A minibinder against a Morganellaceae lytic transglycosylase

The binder covered a face of the target built from several strands and the loops beside them, where aromatic and other nonpolar side chains lay among charged and polar ones. The target was a lytic transglycosylase from Morganellaceae, possibly a single domain of it, and the binder was a 76-residue minibinder. All structures were computed, and every change in binding reflected a model's assessment of the predicted interface, not a measurement.

Target sequence: MSQSYFYCETWSLGYQKAHNLLSEEEAYQKHLKGKPYTVLVGSNSRPSCVISIIKTKDFVSVEFLDDNLKEYLSYQFHVLENEKLFLTMVVYREFAEKEGEGEGLLNVSKGTCFFYKKDGTYTIREETFKPHTVIEKEGFSDLKENYDTFPEFGCYESLIQKER

Starting binder: MRFDPEDLSFLSLDELKSRLRKLDSNADKFIIEVSDNQFKVEIPLDEDSDDEVEALFYYDPEIDIVSLLNAKKIKK

Predicted starting complex, target first:
């Protein structure tokens, strides 16, 4: 099936629902004006992915949701000149199978954060819980997978790639 | 649950502080810098409970956006 896009003002992770659904025309007007809006991928009630676009703050995020609507992977981008995007942060989470065996409200068993800088340096922070461990790594990347293009309205396929 | 810390992501720092003051006028005093661009906040879970959430945020100063990294339940 082809990919469907729906729109809203915000997606509430806590309530797991869209706040103020937008028509395609309303979302298009927000896109043109750089006003905040959200793209819901595949469904307006159980999206596989949520894209937050706040161009006036030079920000785009992509949040991938599992079958329980919990965010297991997210990307954050800065909007640069000439319609470019630079991936600055990746968050990955694994959840414990049994309630209470993980850490925090999301019952996380492992969390990984990547922090990228434009000069090619990056840091990785990996945490596991129960028992708690922290591993921090540093490295250098050629940044080939860190650049993307700010989307034309309705054209979000590049942003929803999980292979970065 | 009356308030979910997961709904605090992608706010400006000032917007986050404003939301926190609505929950507790002293909430600003519970912002604890942990490391470079990371801070913790103790947030009431709801009015009916003495439970709080300790939330870890990442702050991106280049674009003035906070992001929730983690949260855990604590008891007062």
């Amino acid at each position: 099936m082809s990919q469907s896009y729906f729109y809203c003002e915000t997606w509430s992770l806590g309530y797991q629902k869209a706040h103020n659904l937008l028509s395609e025309e309303e979302a298009y007007q927000k896109h043109l004006k750089g006003k905040p809006y959200t793209v819901l991928v595949g469904s307006n009630s159980r999206p596989s992915c949520v894209i937050s676009i706040i161009k006036t703050k030079d920000f785009v995020s992509v949040e991938f949701l599992d079958d329980n609507l919990k965010e297991y992977l997210s990307y954050q981008f800065h909007v640069l000149e000439n319609e470019k995007l630079f991936l600055t942060m990746v968050v990955y989470r694994e959840f414990a199978e049994k309630e209470g065996e993980g850490e925090g409200l999301l019952n996380v068993s492992k969390g990984t954060c990547f922090f990228y800088k434009k000069d090619g340096t990056y840091t990785i922070r990996e945490e596991t819980f129960k028992p708690h461990t922290v591993i921090e790594k540093e490295g250098f990347s050629d940044l080939k997978e860190n650049y993307d293009t700010f989307p034309e309205f309705g054209c979000y396929e590049s942003l929803i790639q999980k292979e970065r | 649950m009356r308030f979910d810390p997961e709904d605090l992501s992608f706010l400006s720092l000032d917007e986050l502080k404003s939301r926190l003051r609505k929950l507790d006028s002293n909430a600003d005093k519970f912002i604890i810098e942990v490391s470079d661009n990371q801070f913790k906040v103790e947030i009431p879970l709801d009015e009916d409970s003495d439970d709080e959430v300790e939330a870890l945020f990442y702050y991106d100063p280049e674009i003035d956006i906070v992001s929730l990294l983690n949260a855990k339940k604590i008891k007062k």

The starting binder met the target mainly through its N-terminal loop and its third and fourth strands. Each step edited the parent, the best design up to that point, and was compared with it.

The first step changed glutamate 15 to leucine and glutamine 38 to glutamate, and predicted binding stayed put. The binder's helix gave up its salt bridge from Glu15 to target Lys57, while the new Glu38 formed one with target Arg125. Binder Asp64 also paired with Lys57, so gains may have offset the loss. Neither edit was kept.

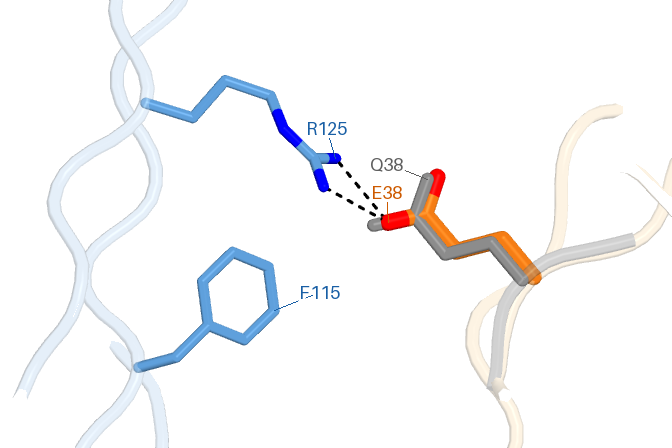
Glutamine 38 to glutamate near target Phe115 and Arg125, with the old side chain in gray, the new one in orange and target residues in blue. Here and below, any dashes link polar atoms that lie close in one sampled model; the discussion ignores those that don't recur across predictions.

Aspartate 4 to arginine with aspartate 64 to asparagine was classed as affinity-enhancing in the prediction. In the binder's N-terminal loop, Asp4 had rested on target Gly14, and the longer Arg4 reached Tyr15 as well. Position 64 had no steady contact before or after. The wider loop contact was a plausible cause, although the edits were not separated. Both entered the parent.

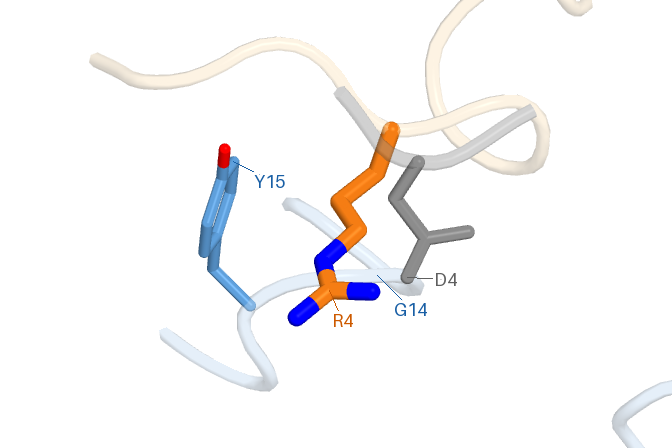
Aspartate 4 to arginine beside target Gly14 and Tyr15.

Aspartate 7 to glutamate with tyrosine 58 to histidine was a predicted loss for binding. Binder Asp7 had hydrogen-bonded to target Ser12 and the backbone of Leu13 and Gly14, whereas Glu7 kept only the bond to Ser12. On the third strand, His58 lay against target Met89 and Phe115 as tyrosine had. The lost backbone bonds may have been the cost, and the pair was dropped.

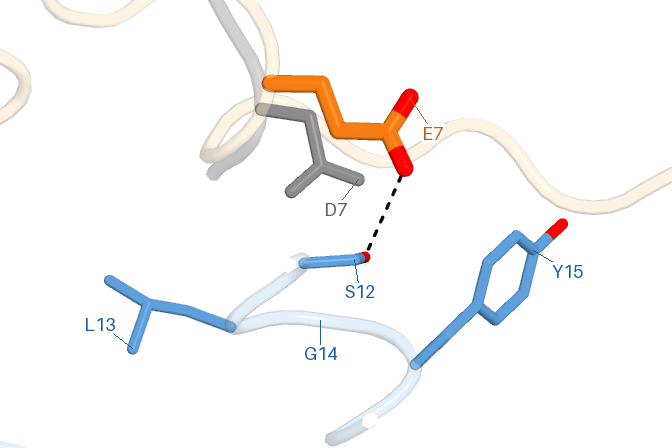
Aspartate 7 to glutamate with target Ser12, Leu13, Gly14 and Tyr15.

The binder bearing tyrosine 59 to histidine and lysine 72 to arginine performed like the parent in the model. Position 59 made no lasting contact as either residue. On the fourth strand, Lys72 had formed a salt bridge with target Glu103, and Arg72 lay on target Phe129 instead, apparently an even trade. The parent was retained.

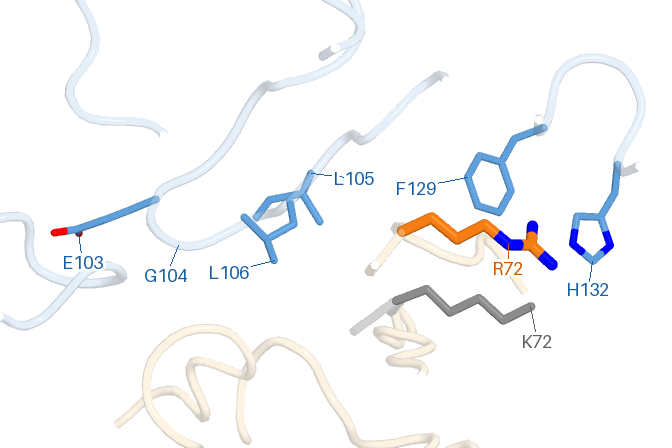
Lysine 72 to arginine near target Glu103 and Phe129.

The predicted effect of arginine 4 to glycine with serine 67 to aspartate was weaker binding. Without a side chain, binder position 4 left target Gly14 and only grazed Tyr15, and glycine may also have loosened the loop. Asp67 preserved the serine's hydrogen bond to target Gln76, though it added a charge to the interface. Either edit could have been responsible, and both were discarded.

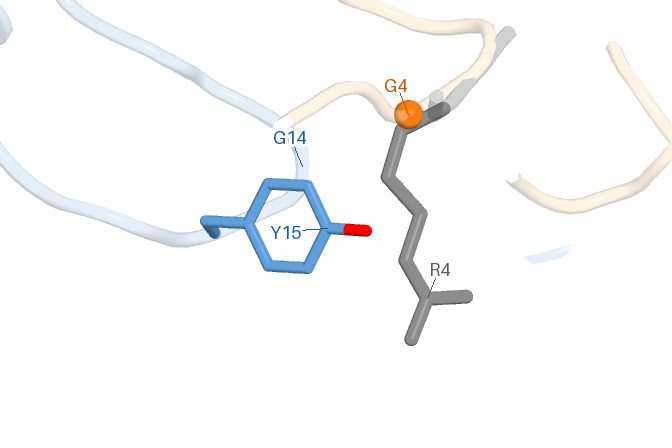
Arginine 4 to glycine beside target Gly14 and Tyr15.

The model suggested that glutamine 38 to lysine with aspartate 60 to histidine hindered recognition of the target. Binder Lys38 put a positive charge close to target Arg125, where repulsion would be expected. His60 kept the aspartate's hydrogen bond to target His78 and added one to Gln76, so the like charges were the more evident liability. Neither edit went forward.

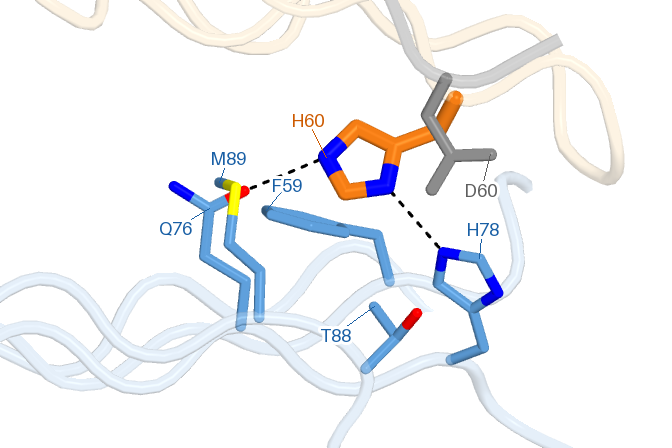
Aspartate 60 to histidine among target Phe59, Gln76 and His78.

With isoleucine 63 to leucine and isoleucine 65 to leucine, predicted binding went down. Binder Leu63 still touched target Phe59 and His78 and added Asp58, while Leu65 still touched Lys57 and Phe59. These contacts did not explain the decline, though isoleucine's branching near the backbone generally suits strands better. The isoleucines stayed.

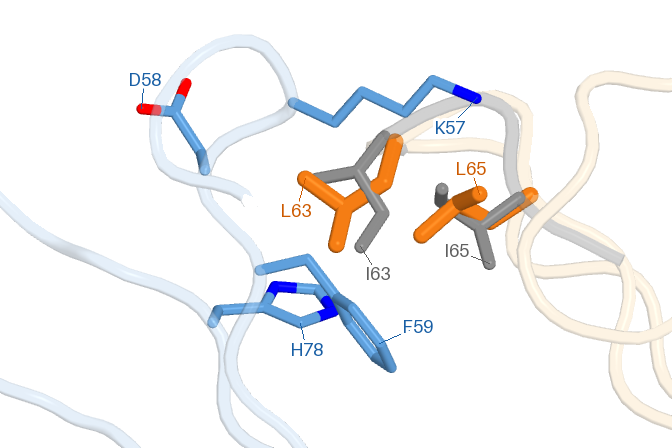
Isoleucine 63 to leucine and isoleucine 65 to leucine against target Lys57, Asp58, Phe59 and His78.

The combination of arginine 2 to lysine, valine 34 to leucine, glutamate 54 to aspartate and lysine 72 to arginine was classed as affinity-neutral by the model. Binder Lys2 only brushed target Tyr15, on which arginine had rested, and positions 34 and 54 remained without steady contacts. This time Arg72 preserved the salt bridge to target Glu103. These conservative edits were not adopted.

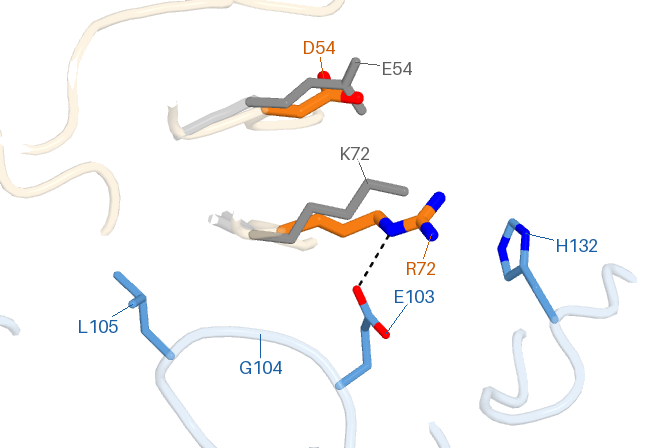
Lysine 72 to arginine and glutamate 54 to aspartate, shown with target Glu103, Gly104 and Leu105.

Together, glutamate 33 to proline, lysine 40 to arginine, asparagine 70 to valine and lysine 72 to arginine were a predicted gain for binding. Binder Asn70 had scarcely reached target Glu103 and Gly104, but Val70 settled against Val108 and Phe129, a nonpolar patch suited to it. Arg72 moved from Glu103 to Phe129, and positions 33 and 40 had no stable target contact. Since Arg72 had appeared in neutral steps, Val70 was the likeliest contributor, though it was never tested alone. All four edits joined the parent.

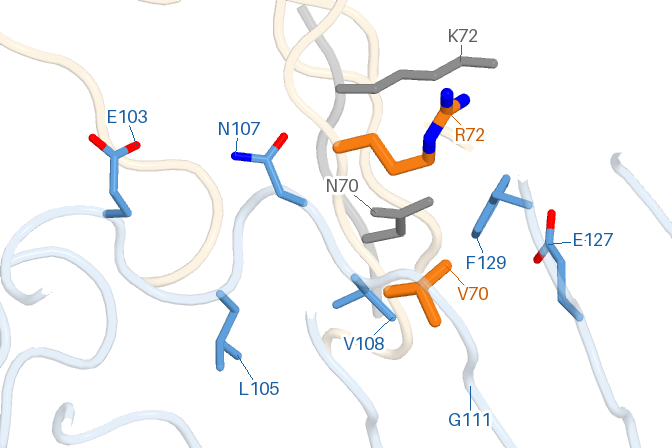
Lysine 72 to arginine and asparagine 70 to valine near target Glu103, Val108 and Phe129.

The binder bearing glutamate 6 to aspartate and leucine 69 to valine underperformed the parent by a wide margin in the model. Binder Glu6 had spanned two target loops, touching Leu13 and Gly14 in one and Leu105 and Leu106 in the other. Asp6 made only a hydrogen bond to the Gly14 backbone. Val69 held on to target Arg93 and Cys113 but lost Met89. Both side chains seemed too short for their places, and both were rejected.

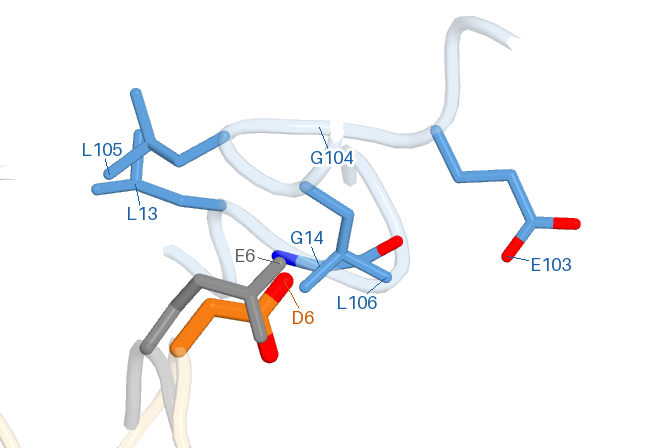
Glutamate 6 to aspartate with target Leu13, Gly14, Leu105 and Leu106.

Arginine 4 to threonine with alanine 71 to leucine was predicted to leave binding neither stronger nor weaker. Binder Thr4 still lay against target Gly14 and Tyr15, without the arginine's hydrogen bonds to the target backbone. Leu71 leaned on target Leu105 and Leu106, replacing the alanine's backbone bonds to Asn107 and Val108. New packing may have balanced the lost bonds, and the parent was unchanged.

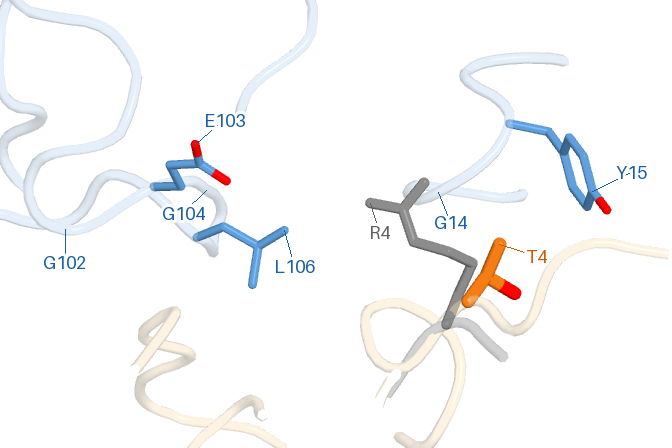
Arginine 4 to threonine near target Gly14, Tyr15 and Glu103.

The model suggested that glutamate 15 to lysine with arginine 72 to methionine had little effect on recognition. Binder Lys15 lost the salt bridge to target Lys57, as leucine had, again with no net penalty. Met72 stayed on target Phe129 and reached Asn107, implying that this contact did not need a charge. Neither edit was carried on.

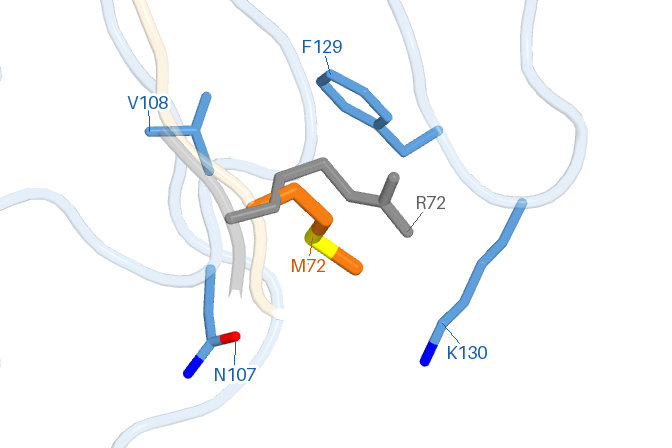
Arginine 72 to methionine beside target Asn107 and Phe129.

When aspartate 7 to glutamate and tyrosine 58 to histidine were tried again on the newer parent, predicted binding went up. Binder Glu7 now kept the aspartate's hydrogen bonds to target Ser12 and the backbone of Leu13 and Gly14. His58 again lay on target Met89 and Phe115, and binder Arg2 gained a salt bridge with target Glu103. The intervening edits may have let the loop accommodate the longer acid. The pair entered the parent.

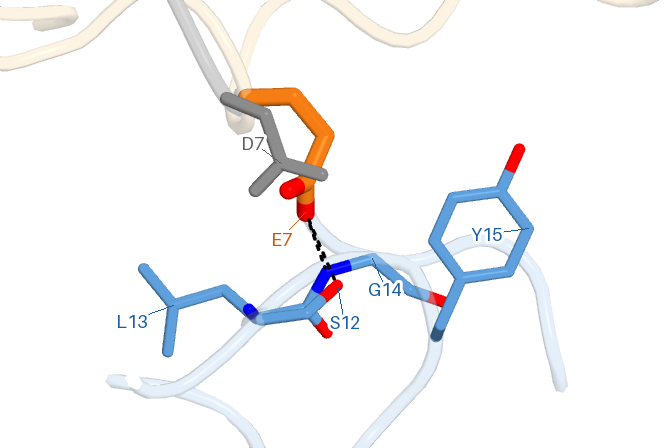
Aspartate 7 to glutamate shown with target Ser12, Leu13, Gly14 and Tyr15.

Serine 9 to glutamine with asparagine 64 to aspartate was classed as neutral for predicted affinity. Binder Gln9 made only glancing contact with target Leu13, Glu63, Glu71 and Arg93, and Asp64 gained a backbone hydrogen bond to target Lys57. Restoring this aspartate without evident cost hinted that Arg4 had mattered more in the second step. The edits were set aside.

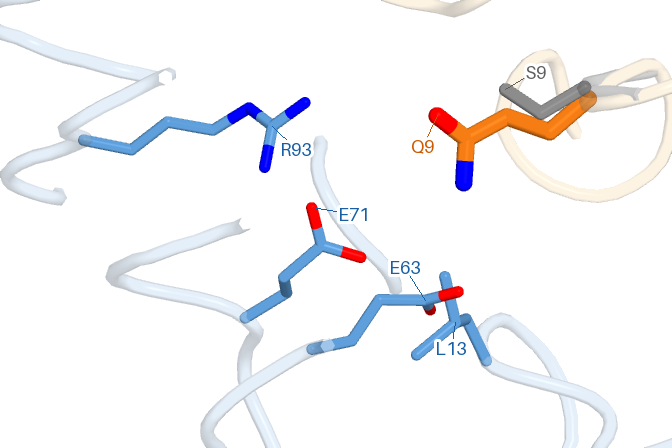
Serine 9 to glutamine near target Leu13, Glu63, Glu71 and Arg93.

Leucine 68 to asparagine with alanine 71 to proline was a large predicted loss for binding. Binder Leu68 had rested on target Leu105 and made a backbone hydrogen bond to Arg93, and the polar Asn68 did neither. Position 71 shifted from target Leu106 to Leu105, and proline, lacking a backbone NH, may have distorted the fourth strand. Both edits were dropped.

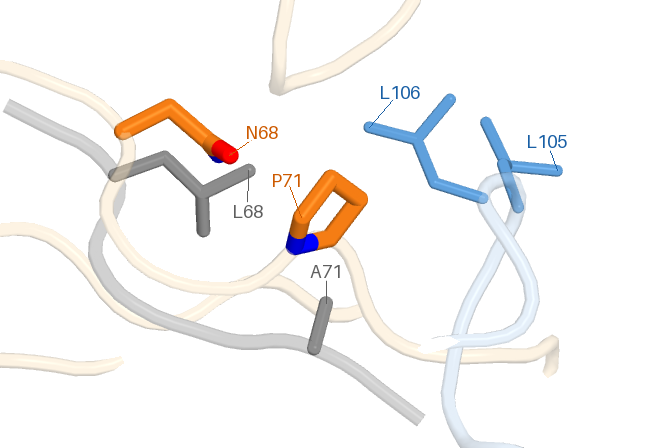
Alanine 71 to proline and leucine 68 to asparagine beside target Leu105 and Leu106.

The binder bearing tyrosine 59 to histidine and leucine 68 to valine was predicted to perform like the parent. Position 59 again had no steady contact. Unlike asparagine, binder Val68 kept both the backbone bond to target Arg93 and the packing against Leu105, suggesting that nonpolar character mattered more here than length. The parent stood.

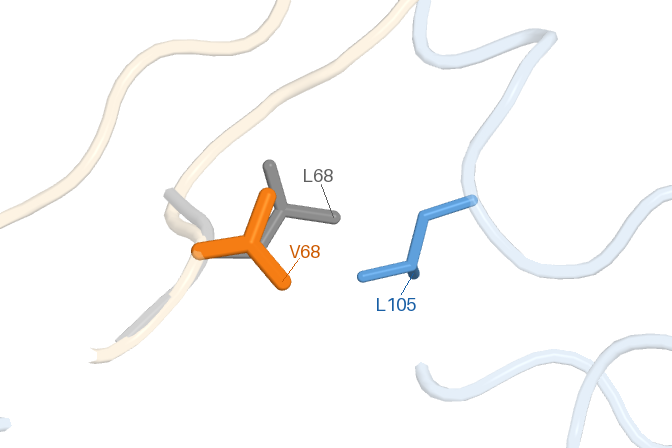
Leucine 68 to valine against target Leu105.

The predicted effect of glutamate 7 to phenylalanine with arginine 72 to tyrosine was far weaker binding. The model could not place this binder with confidence, so its contacts were unknown. Phenylalanine could not have made the side-chain hydrogen bonds from binder Glu7 to target Ser12, Leu13 and Gly14, but Tyr72, replacing the arginine on target Phe129, might also have contributed. Neither was kept.

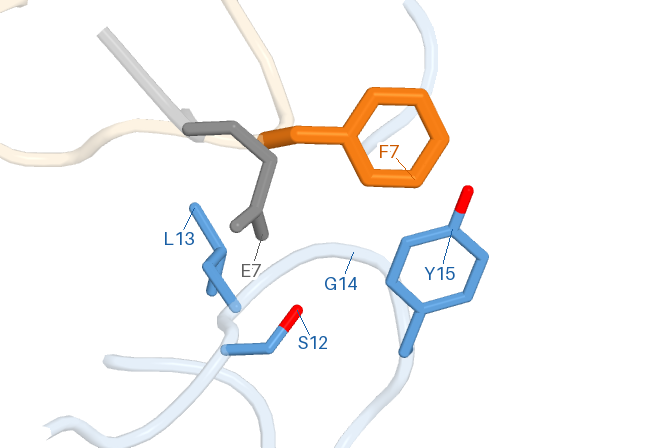
Glutamate 7 to phenylalanine with target Ser12, Leu13, Gly14 and Tyr15.

The best design overall came from the thirteenth step. It had a confidently modelled interface and was predicted to bind far better than the start. It carried Arg4, Glu7, Pro33, Arg40, His58, Asn64, Val70 and Arg72.

Final binder: MRFRPEELSFLSLDELKSRLRKLDSNADKFIIPVSDNQFRVEIPLDEDSDDEVEALFHYDPEINIVSLLVARKIKK

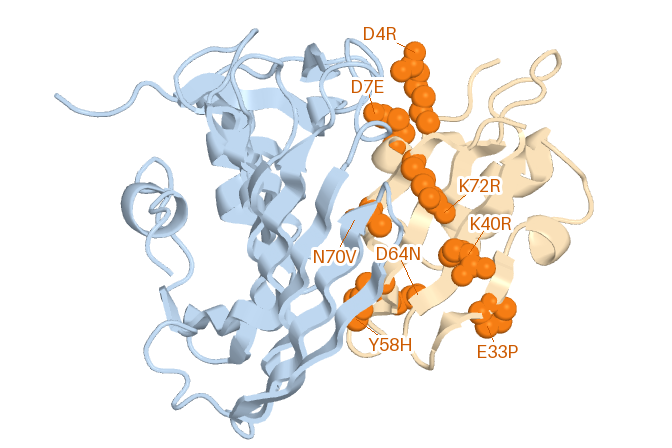
The final complex, with the target in pale blue, the binder in pale orange and side chains that differ from the start as orange spheres.

In the binder's N-terminal loop, the predictions favored an acid at position 7 able to hydrogen-bond to target Ser12 and the Leu13 and Gly14 backbone. They also favored the reach of glutamate at 6, and arginine or threonine at 4 against target Tyr15. Binder Phe10, never edited, covered target Ser52, Ile54 and Phe59.

Along the binder's strands, the predictions favored isoleucines at 63 and 65 around target Phe59, leucine or valine at 68 against Leu105, leucine at 69 against Met89 and Cys113, and valine at 70 against Val108. Binder Asp60 and Ser67 supplied hydrogen bonds to target His78 and Gln76. Tyrosine or histidine at 58 covered target Met89 and Phe115, and arginine or methionine at 72 suited Phe129.

Since edits always came in groups, the things to avoid were inferred from designs with poorer predicted binding: a positive charge at binder position 38 beside target Arg125, glycine at 4, shorter side chains at 6 and 69, aromatic rings at 7 and 72 together, and a polar residue at 68 combined with proline at 71.